The target, an Arc family DNA-binding protein from Rhizobiaceae: MAPKQTDPQFKLRLPPELKLALDEAAFLNNRSVSAEILARLTESFRDDVAREAFDKKIAELTRKQEKTSRDIEELRKRLRD

The starting antibody Fv: VH: QVQLVQSGAEVKKPGSSVKVSCKASGGTSGWPALSWVRQAPGQGLEWMGWIARLSKKTNYAQKFQGRVIITADESSNTAYMELNSLKSEDTAVYYCAKWGYDDDDDYYPGGPYFLDIWGQGTMVTVSS VL: DIVLTQTPLSLPVSLGDQASISCRSSQSLDSSNGPAGLHWYLQKPGQSPKLLIYKVSNRASGVPDRFSGSGSGTDFTLKISRVEAEDLGVYFCSQTGEGHTVTFGAGTKLELK

Predicted complex (target, then binder):
Amino acid sequence: MAPKQTDPQFKLRLPPELKLALDEAAFLNNRSVSAEILARLTESFRDDVAREAFDKKIAELTRKQEKTSRDIEELRKRLRD
Amino acid sequence: QVQLVQSGAEVKKPGSSVKVSCKASGGTSGWPALSWVRQAPGQGLEWMGWIARLSKKTNYAQKFQGRVIITADESSNTAYMELNSLKSEDTAVYYCAKWGYDDDDDYYPGGPYFLDIWGQGTMVTVSS
Amino acid sequence: DIVLTQTPLSLPVSLGDQASISCRSSQSLDSSNGPAGLHWYLQKPGQSPKLLIYKVSNRASGVPDRFSGSGSGTDFTLKISRVEAEDLGVYFCSQTGEGHTVTFGAGTKLELK
């Protein structure tokens, strides 16, 4: 999503090495330094959302596995022995 | 302010190679990418290629593909242009020039980029 | 490949004249996302080229406002409202294309009559 002239602004001081890396990345991707930063921040937040969704699915699968294990153990107890 | 200082003039024989250096200094002493451009006596400007400082990625003009090698040493802020199999038509002043952008250009997509700071030039004479 | 054709190749002037230099590209340089990648450089005698105008109409730092650039599509113009002695030299238009490829016009020599 391209920024608009009326969008809010934030000022940031960059360590020189990071500034050089951003300048090169922006050059190679043929876009402004601002656009490069926005793309990277957007991707970073998308990664957070994806990781959270993955963590939730793992927790769900773990609960299902634990429930299945309990159900199997309870059934075994109800059988003779 | 970034400044680009090039190595001194060279006289070469046909069939040999030349390697010209370009050192960035002043200001932040940084350049994300740097081009080489040449100018034969009394002639116009001819772009040869560029190199990105950190990744060392290059893009060469088709005319020079296979004869030019552009390299960079990021620790010394120095770029090099090597031209092989020299001919008399390669007699020229060779310039390095850094890529720049407009600080006011914060709209996506941003570009295009342009050559903003040029070195003083290095005369390479190819004669028998 | 994009070819830039400059006219005239030689432009004799008197100091104080207005000067106009044309740069025509073989293909449209129009962009939906901003100004064209068309730039102007001045090379004074014995010196390296120096940036004057970038992206059609933007003056580089330190360039006097008597220099202006305009144009779109295939036709671009550099104007000098009042030529001074320090303006003499060769003017090149330049284009930055895909992959940051660069082309130059053949140059226009601005010289005294």

The site comprised a helical stretch from Lys19 to Leu28, the following Asn30–Ser32 loop, the start of the next helix, and the N-terminal tail. Binder residues carry H: or L: for the heavy or light chain and are numbered sequentially along each chain, not by an antibody scheme; target residues have no prefix. Every structure and outcome here was computed, not measured.

At the start, H:Ala33, H:Trp50, H:Trp99, H:Tyr113 and L:His100 surrounded Phe27. CDR-H2 hydrogen-bonded to Glu24, while CDR-H3 reached Lys19, Asp23, the loop and the tail. Each mutant was built on, and compared with, the working design, meaning the best so far.

The first mutant was H:p.Ala33Arg/p.Arg53Lys/p.Leu54Met/p.Gly111Tyr. H:Ala33 had rested against Phe27, and H:Gly111 had grazed Asn30 and Arg31. H:Arg53 and H:Leu54 had bonded to Glu24 through their backbones, with the leucine also contacting Ala21. The predicted consequence for complex formation was a large loss. No reliable pose emerged. Bulky residues replacing alanine and glycine may have crowded the interface, but no single swap could be blamed.

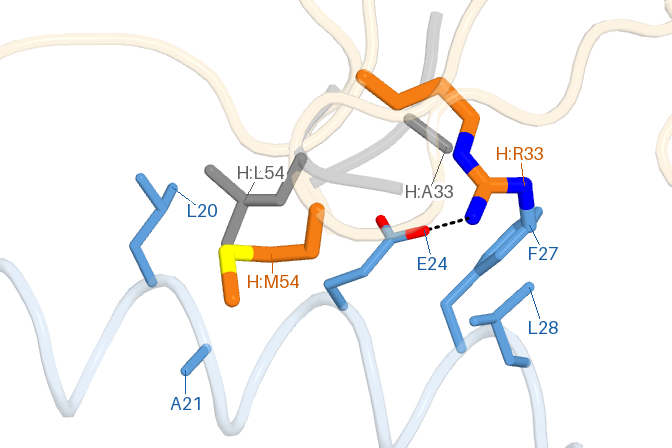
H:p.Leu54Met and H:p.Ala33Arg near Leu20, Ala21, Glu24, Phe27 and Leu28, with old side chains gray, new ones orange and target residues blue. Throughout, dashed lines are the polar contacts of just the one model drawn; the description keeps to bonds found in a majority of the models.

In H:p.Pro32Asp/p.Gly111Thr, the proline had lain against Asp23 and Glu24, and the glycine at the edge of the loop. With the working design as baseline, predicted affinity fell. The complex could not be placed with confidence, though an aspartate beside two acidic residues would plausibly be repelled.

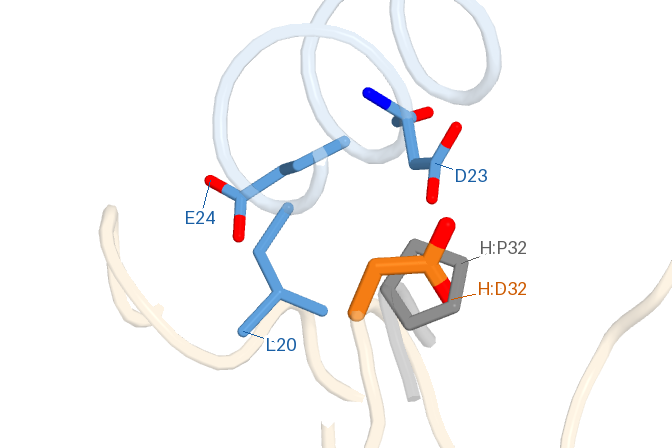
H:p.Pro32Asp with Leu20, Asp23 and Glu24.

H:p.Asp105Ser/p.Pro109Val changed an aspartate that had brushed Ser32 and a proline that had formed a main-chain hydrogen bond with it. With these swaps introduced, binding was expected to stay about the same. That bond disappeared, as did those from H:Tyr101 to Lys19 and Asp23. New contacts of H:Leu54 with Leu20 and H:Tyr108 with Pro3 perhaps compensated. The working design was unchanged.

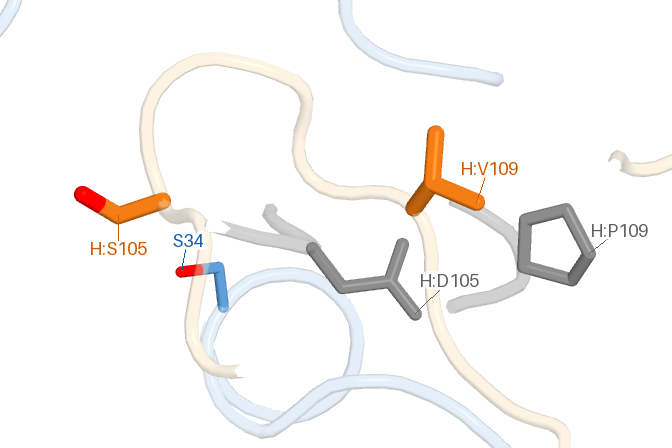
H:p.Pro109Val and H:p.Asp105Ser with Ser34, the old binder overlaid on the new pose.

Next came H:p.Tyr107Phe/p.Pro109Ile/p.Gly110Val/p.Tyr113Phe. H:Tyr107 had hydrogen-bonded to Gln5, H:Pro109 had bonded to Ser32, and H:Gly110 had skimmed the loop. H:Tyr113 had leaned on Phe27 and bonded to the backbone of Ala26, Phe27 and Arg31. The modelled consequence for binding was little difference, and the swaps were not kept. H:Phe107 moved against Pro3 and Ser34, while positions 109 and 110 made no lasting contact. H:Phe113 still lay against Phe27 and Ala26, suggesting that the ring mattered more than its hydroxyl.

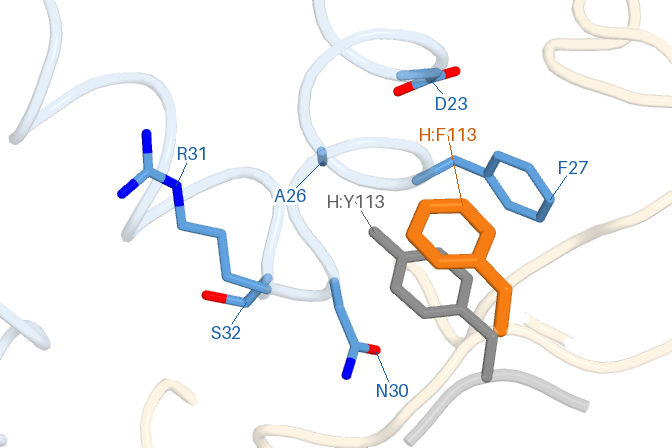
H:p.Tyr113Phe with Asp23, Ala26, Phe27, Asn30, Arg31 and Ser32.

H:p.Trp31Tyr/p.Tyr108Val altered two peripheral aromatics, the first just reaching Leu20 and the second Ala2 and Pro3. Relative to the working design, predicted affinity rose, and both swaps were carried forward. The new side chains themselves made only faint contact. H:Arg53 and H:Leu54 now met Leu20, while H:Lys57 left Leu28 and H:Pro109 lost its bond to Ser32. Smaller residues may have let the loops settle differently, but the contacts gave no clear explanation.

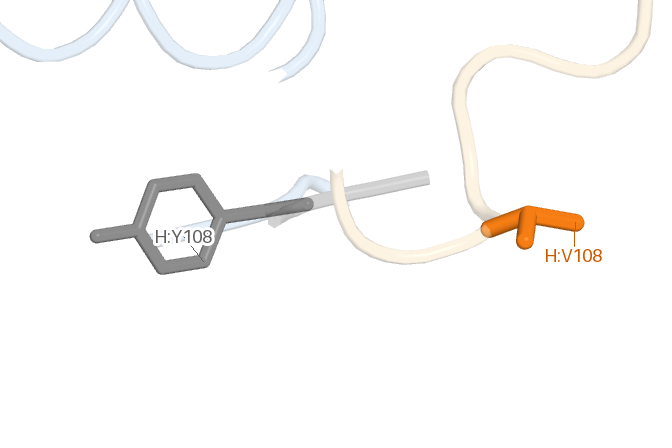
H:p.Tyr108Val, the old binder overlaid on the new pose, with no target residue close enough to draw.

H:p.Ala33Pro/p.Tyr113Leu changed two neighbours of Phe27, the tyrosine also bonding to the backbone of Phe27 and Arg31. With this pair in place, binding was predicted to weaken greatly. H:Pro33 still touched Phe27, but H:Leu113 had no stable contact, and H:Pro32 slipped off Asp23 and Phe27. Leucine apparently could not stand in for the aromatic ring, although the new proline may also have distorted CDR-H1.

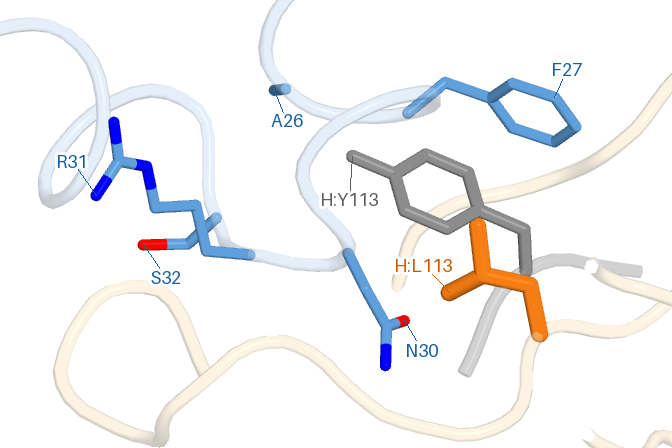
H:p.Tyr113Leu with Ala26, Phe27, Asn30, Arg31 and Ser32.

In H:p.Leu54Val/p.Gly110Thr/p.Gly111Ala/p.Tyr113Glu, the leucine had covered Leu20, Ala21 and Glu24, the glycines had skirted the target's loop, and the tyrosine had flanked Ala26 and Phe27. The computed consequence for complex formation was a large loss. No dependable pose was found. Putting a carboxylate beside a phenyl ring and backbone carbonyls was one likely cost among several.

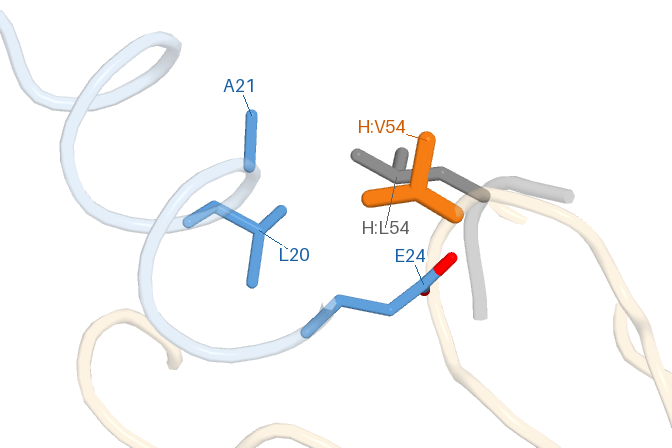
H:p.Leu54Val with Leu20, Ala21 and Glu24.

H:p.Ser55Gly/p.Tyr101Leu removed two hydroxyls. The serine's had bonded to Glu24, and the tyrosine had bonded to Lys19 and Asp23 while touching Val33. Against the working design, this lowered predicted affinity. H:Gly55 kept only its backbone bond, and H:Leu101 lay against Ser32 instead. The lost hydrogen bonds to charged side chains probably contributed.

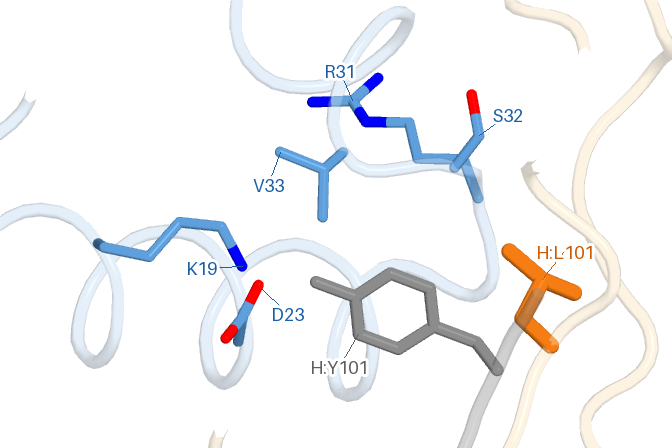
H:p.Tyr101Leu with Lys19, Asp23, Arg31, Ser32 and Val33.

H:p.Leu54Trp/p.Tyr113Thr enlarged the residue over Leu20, Ala21 and Glu24 and shrank the one beside Phe27. With both introduced, binding was expected to weaken. H:Trp54 retained the leucine's contacts, but H:Thr113 only grazed Asn30. H:Arg53 lost its bond to Glu24, while H:Gly111 gained one to Asn30. The missing ring at 113 seemed the likelier cause.

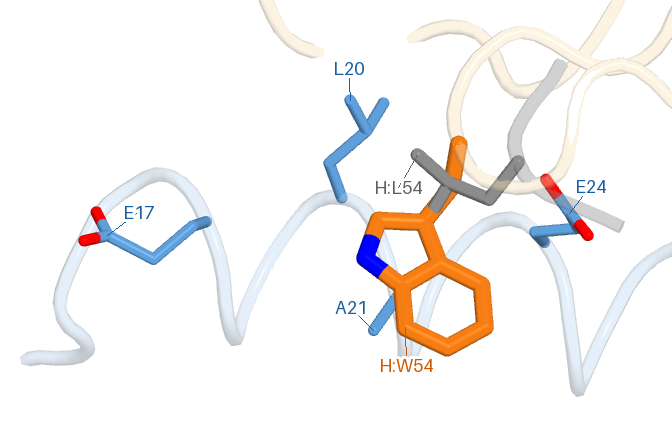
H:p.Leu54Trp with Glu17, Leu20, Ala21 and Glu24.

H:p.Ala33Arg/p.Leu54Tyr enlarged both the alanine facing Phe27 and the leucine lying along the helix. The predicted consequence for binding was a large loss. The pose was uncertain, as in the earlier mutant carrying H:Arg33. Since tryptophan at 54 had still allowed docking, suspicion fell on the long, charged arginine beside Phe27.

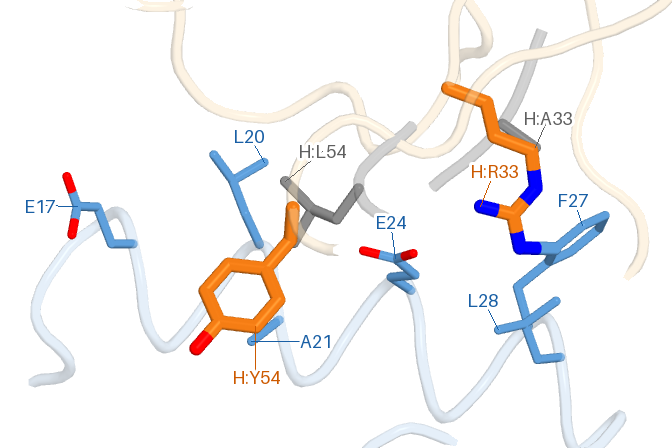
H:p.Leu54Tyr and H:p.Ala33Arg with Glu17, Leu20, Ala21, Glu24, Phe27 and Leu28.

H:p.Leu54Phe/p.Tyr101Phe replaced the same leucine and the tyrosine that had bridged Lys19 and Asp23. Compared with the working design, modelled affinity dropped. H:Phe54 kept the old contacts and added Glu17, whereas H:Phe101 shifted to Arg31 and Ser32. Like leucine before it, phenylalanine at 101 abandoned the charged pair, suggesting that the hydroxyl held the ring there.

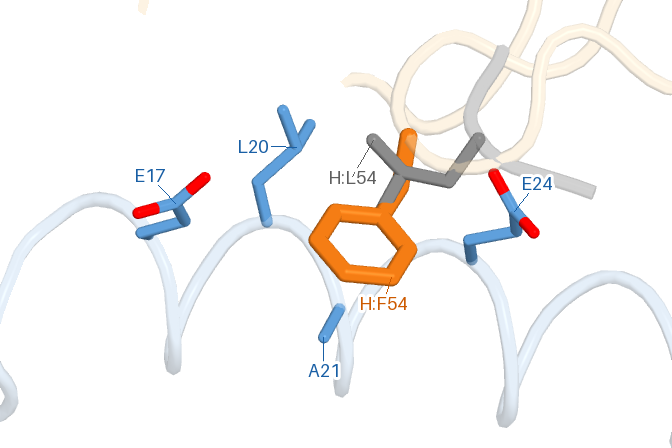
H:p.Leu54Phe with Glu17, Leu20, Ala21 and Glu24.

In H:p.Pro32Phe/p.Asp103Glu, the proline had rested on Asp23, Glu24 and Phe27, and the aspartate had made no consistent contact. With these swaps introduced, binding was predicted to improve, and this became the working design. H:Phe32 covered the same residues, H:Glu103 formed a salt bridge with Lys19, and H:Lys57 returned to Leu28. Glutamate's extra methylene probably supplied the reach, and the ring may have buried more surface, but their shares could not be separated.

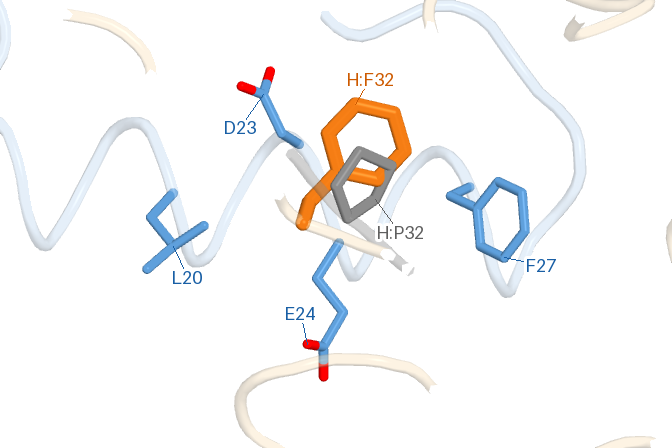
H:p.Pro32Phe with Leu20, Asp23, Glu24 and Phe27.

H:p.Leu54Ile/p.Ser55Asn/p.Asp105Glu/p.Gly111Ser changed the leucine and serine that had gripped Glu24, plus two residues marginally touching Ser32. The computed consequence for complex formation was a large loss. H:Ile54 no longer reached Leu20, and H:Asn55 lost the side-chain bond to Glu24. H:Glu105 made no stable contact, and H:Ser111 brushed Asn30. A looser hold on the helix may explain part of so large a drop.

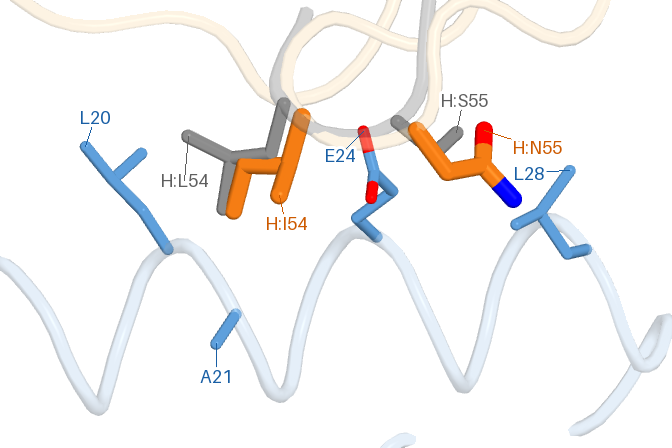
H:p.Leu54Ile and H:p.Ser55Asn with Leu20, Ala21, Glu24 and Leu28.

In H:p.Arg53Pro/p.Gly110Gln, the arginine had touched Leu20 and bonded to Glu24 through its backbone, and the glycine had grazed Arg31 and Ser32. Taking the working design as baseline, predicted affinity decreased. H:Pro53 lost both interactions, and H:Gln110 added only a faint contact with Asn30. Proline has no backbone NH to donate, which probably cost the bond.

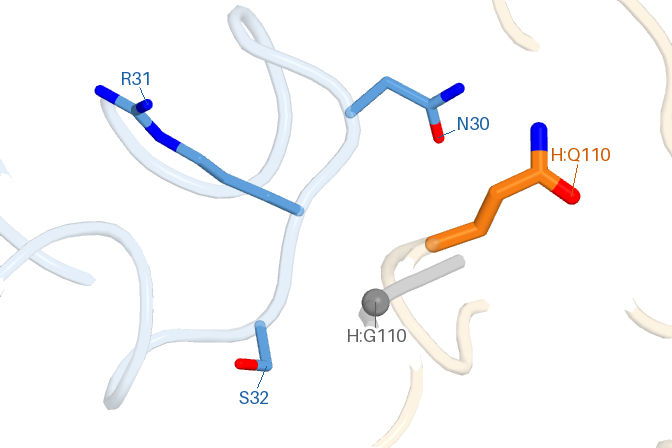
H:p.Gly110Gln with Asn30, Arg31 and Ser32.

H:p.Ala33Tyr/p.Arg53Pro replaced that same arginine along with the alanine against Phe27. With this pair introduced, binding was expected to weaken sharply. No credible pose resulted. Because H:Pro53 had previously allowed docking, the tyrosine was the likelier culprit, again suggesting little room at 33.

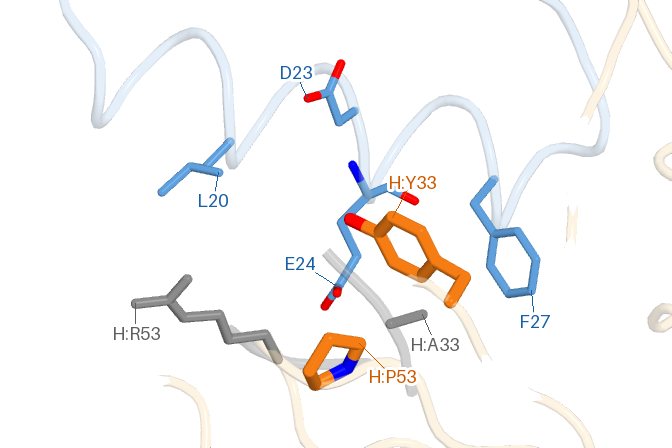
H:p.Ala33Tyr and H:p.Arg53Pro with Leu20, Asp23, Glu24 and Phe27.

H:p.Arg53Pro/p.Asp106Ile/p.Gly110Gln/p.Pro112Val combined the earlier pair at 53 and 110 with two more swaps. H:Asp106 had lightly touched Pro3, Ser32 and Ser34, and H:Pro112 had had no regular partner. The predicted consequence for binding was a gain, and all four swaps entered the working design. H:Ile106 formed a backbone hydrogen bond to Ser34, while H:Val112 stayed clear of the target. H:Leu54 left Leu20, H:Tyr113 lost its bond to Phe27, and L:His100 left Asn30. Since the earlier pair alone had lowered predicted affinity, the benefit evidently depended on 106, 112 or both, perhaps through a reshaped CDR-H3.

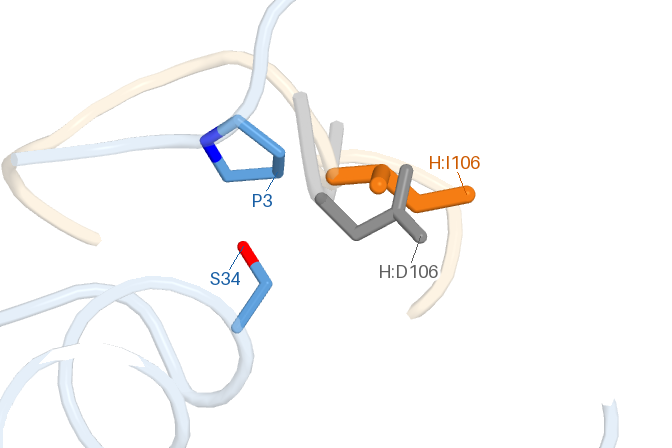
H:p.Asp106Ile with Pro3 and Ser34.

In H:p.Leu54Phe/p.Tyr107Ser, the leucine had contacted Ala21 and Glu24, and the tyrosine had stretched along Pro3, Lys4 and Gln5. Relative to the working design, modelled affinity fell. H:Phe54 traded Ala21 for Leu20, and H:Ser107 hydrogen-bonded to Pro3 and Gln5. Such exposed bonds compete with water and may not have repaid the lost ring, though the swap at 54 could also have been responsible.

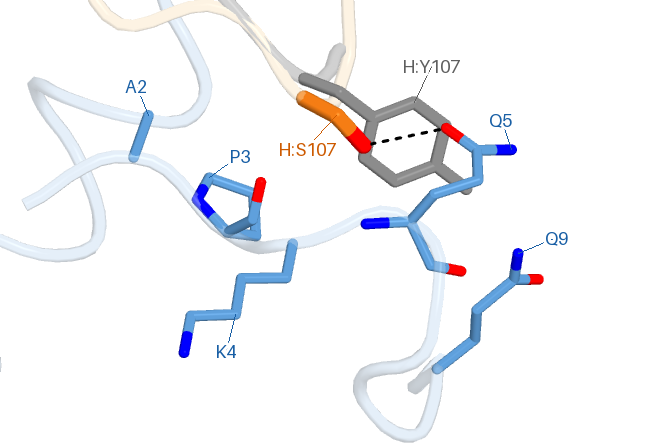
H:p.Tyr107Ser with Ala2, Pro3, Lys4, Gln5 and Gln9.

The best design therefore carried H:p.Trp31Tyr/p.Pro32Phe/p.Arg53Pro/p.Asp103Glu/p.Asp106Ile/p.Tyr108Val/p.Gly110Gln/p.Pro112Val. Its predicted binding was far better than at the start, with moderate confidence in the modelled interface.

Its sequence: VH: QVQLVQSGAEVKKPGSSVKVSCKASGGTSGYFALSWVRQAPGQGLEWMGWIAPLSKKTNYAQKFQGRVIITADESSNTAYMELNSLKSEDTAVYYCAKWGYDEDDIYVPQGVYFLDIWGQGTMVTVSS VL: DIVLTQTPLSLPVSLGDQASISCRSSQSLDSSNGPAGLHWYLQKPGQSPKLLIYKVSNRASGVPDRFSGSGSGTDFTLKISRVEAEDLGVYFCSQTGEGHTVTFGAGTKLELK

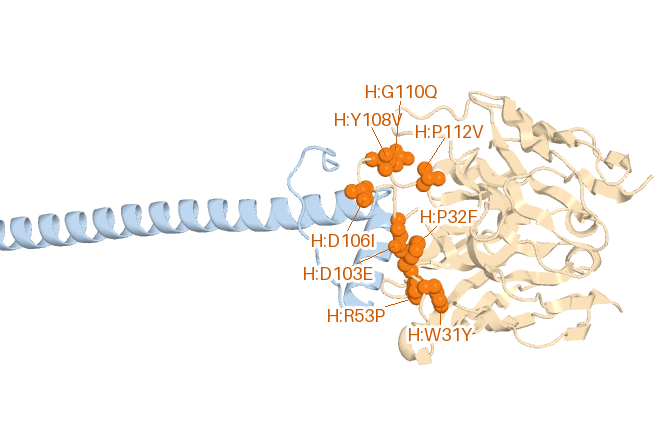
The whole final complex, with the target pale blue, the binder pale orange and side chains that differ from the start as orange spheres.

The predictions favored a close enclosure of Phe27, with a small alanine at H:33, an aromatic ring at H:113, and H:Phe32, H:Trp50, H:Trp99 and L:His100 around them. Along the helix they favored H:Leu54 over Ala21, the H:Ser55 hydroxyl at Glu24, the H:Tyr101 hydroxyl between Lys19 and Asp23, and H:Glu103 reaching Lys19. In the best design, CDR-H3 also laid H:Tyr107 along the tail and offered backbone bonds from H:Ile106 to Ser34 and from H:Val108 and H:Pro109 to Ser32.

They disfavored bulk or proline at H:33, an acid at H:32 facing Asp23 and Glu24, non-aromatic residues at H:113, and loss of the hydroxyls at H:55 and H:101. No mutant that replaced H:Leu54 or H:Gly111 was predicted to bind better. Because every swap had companions, these preferences remained inferences, best supported where different mutants agreed.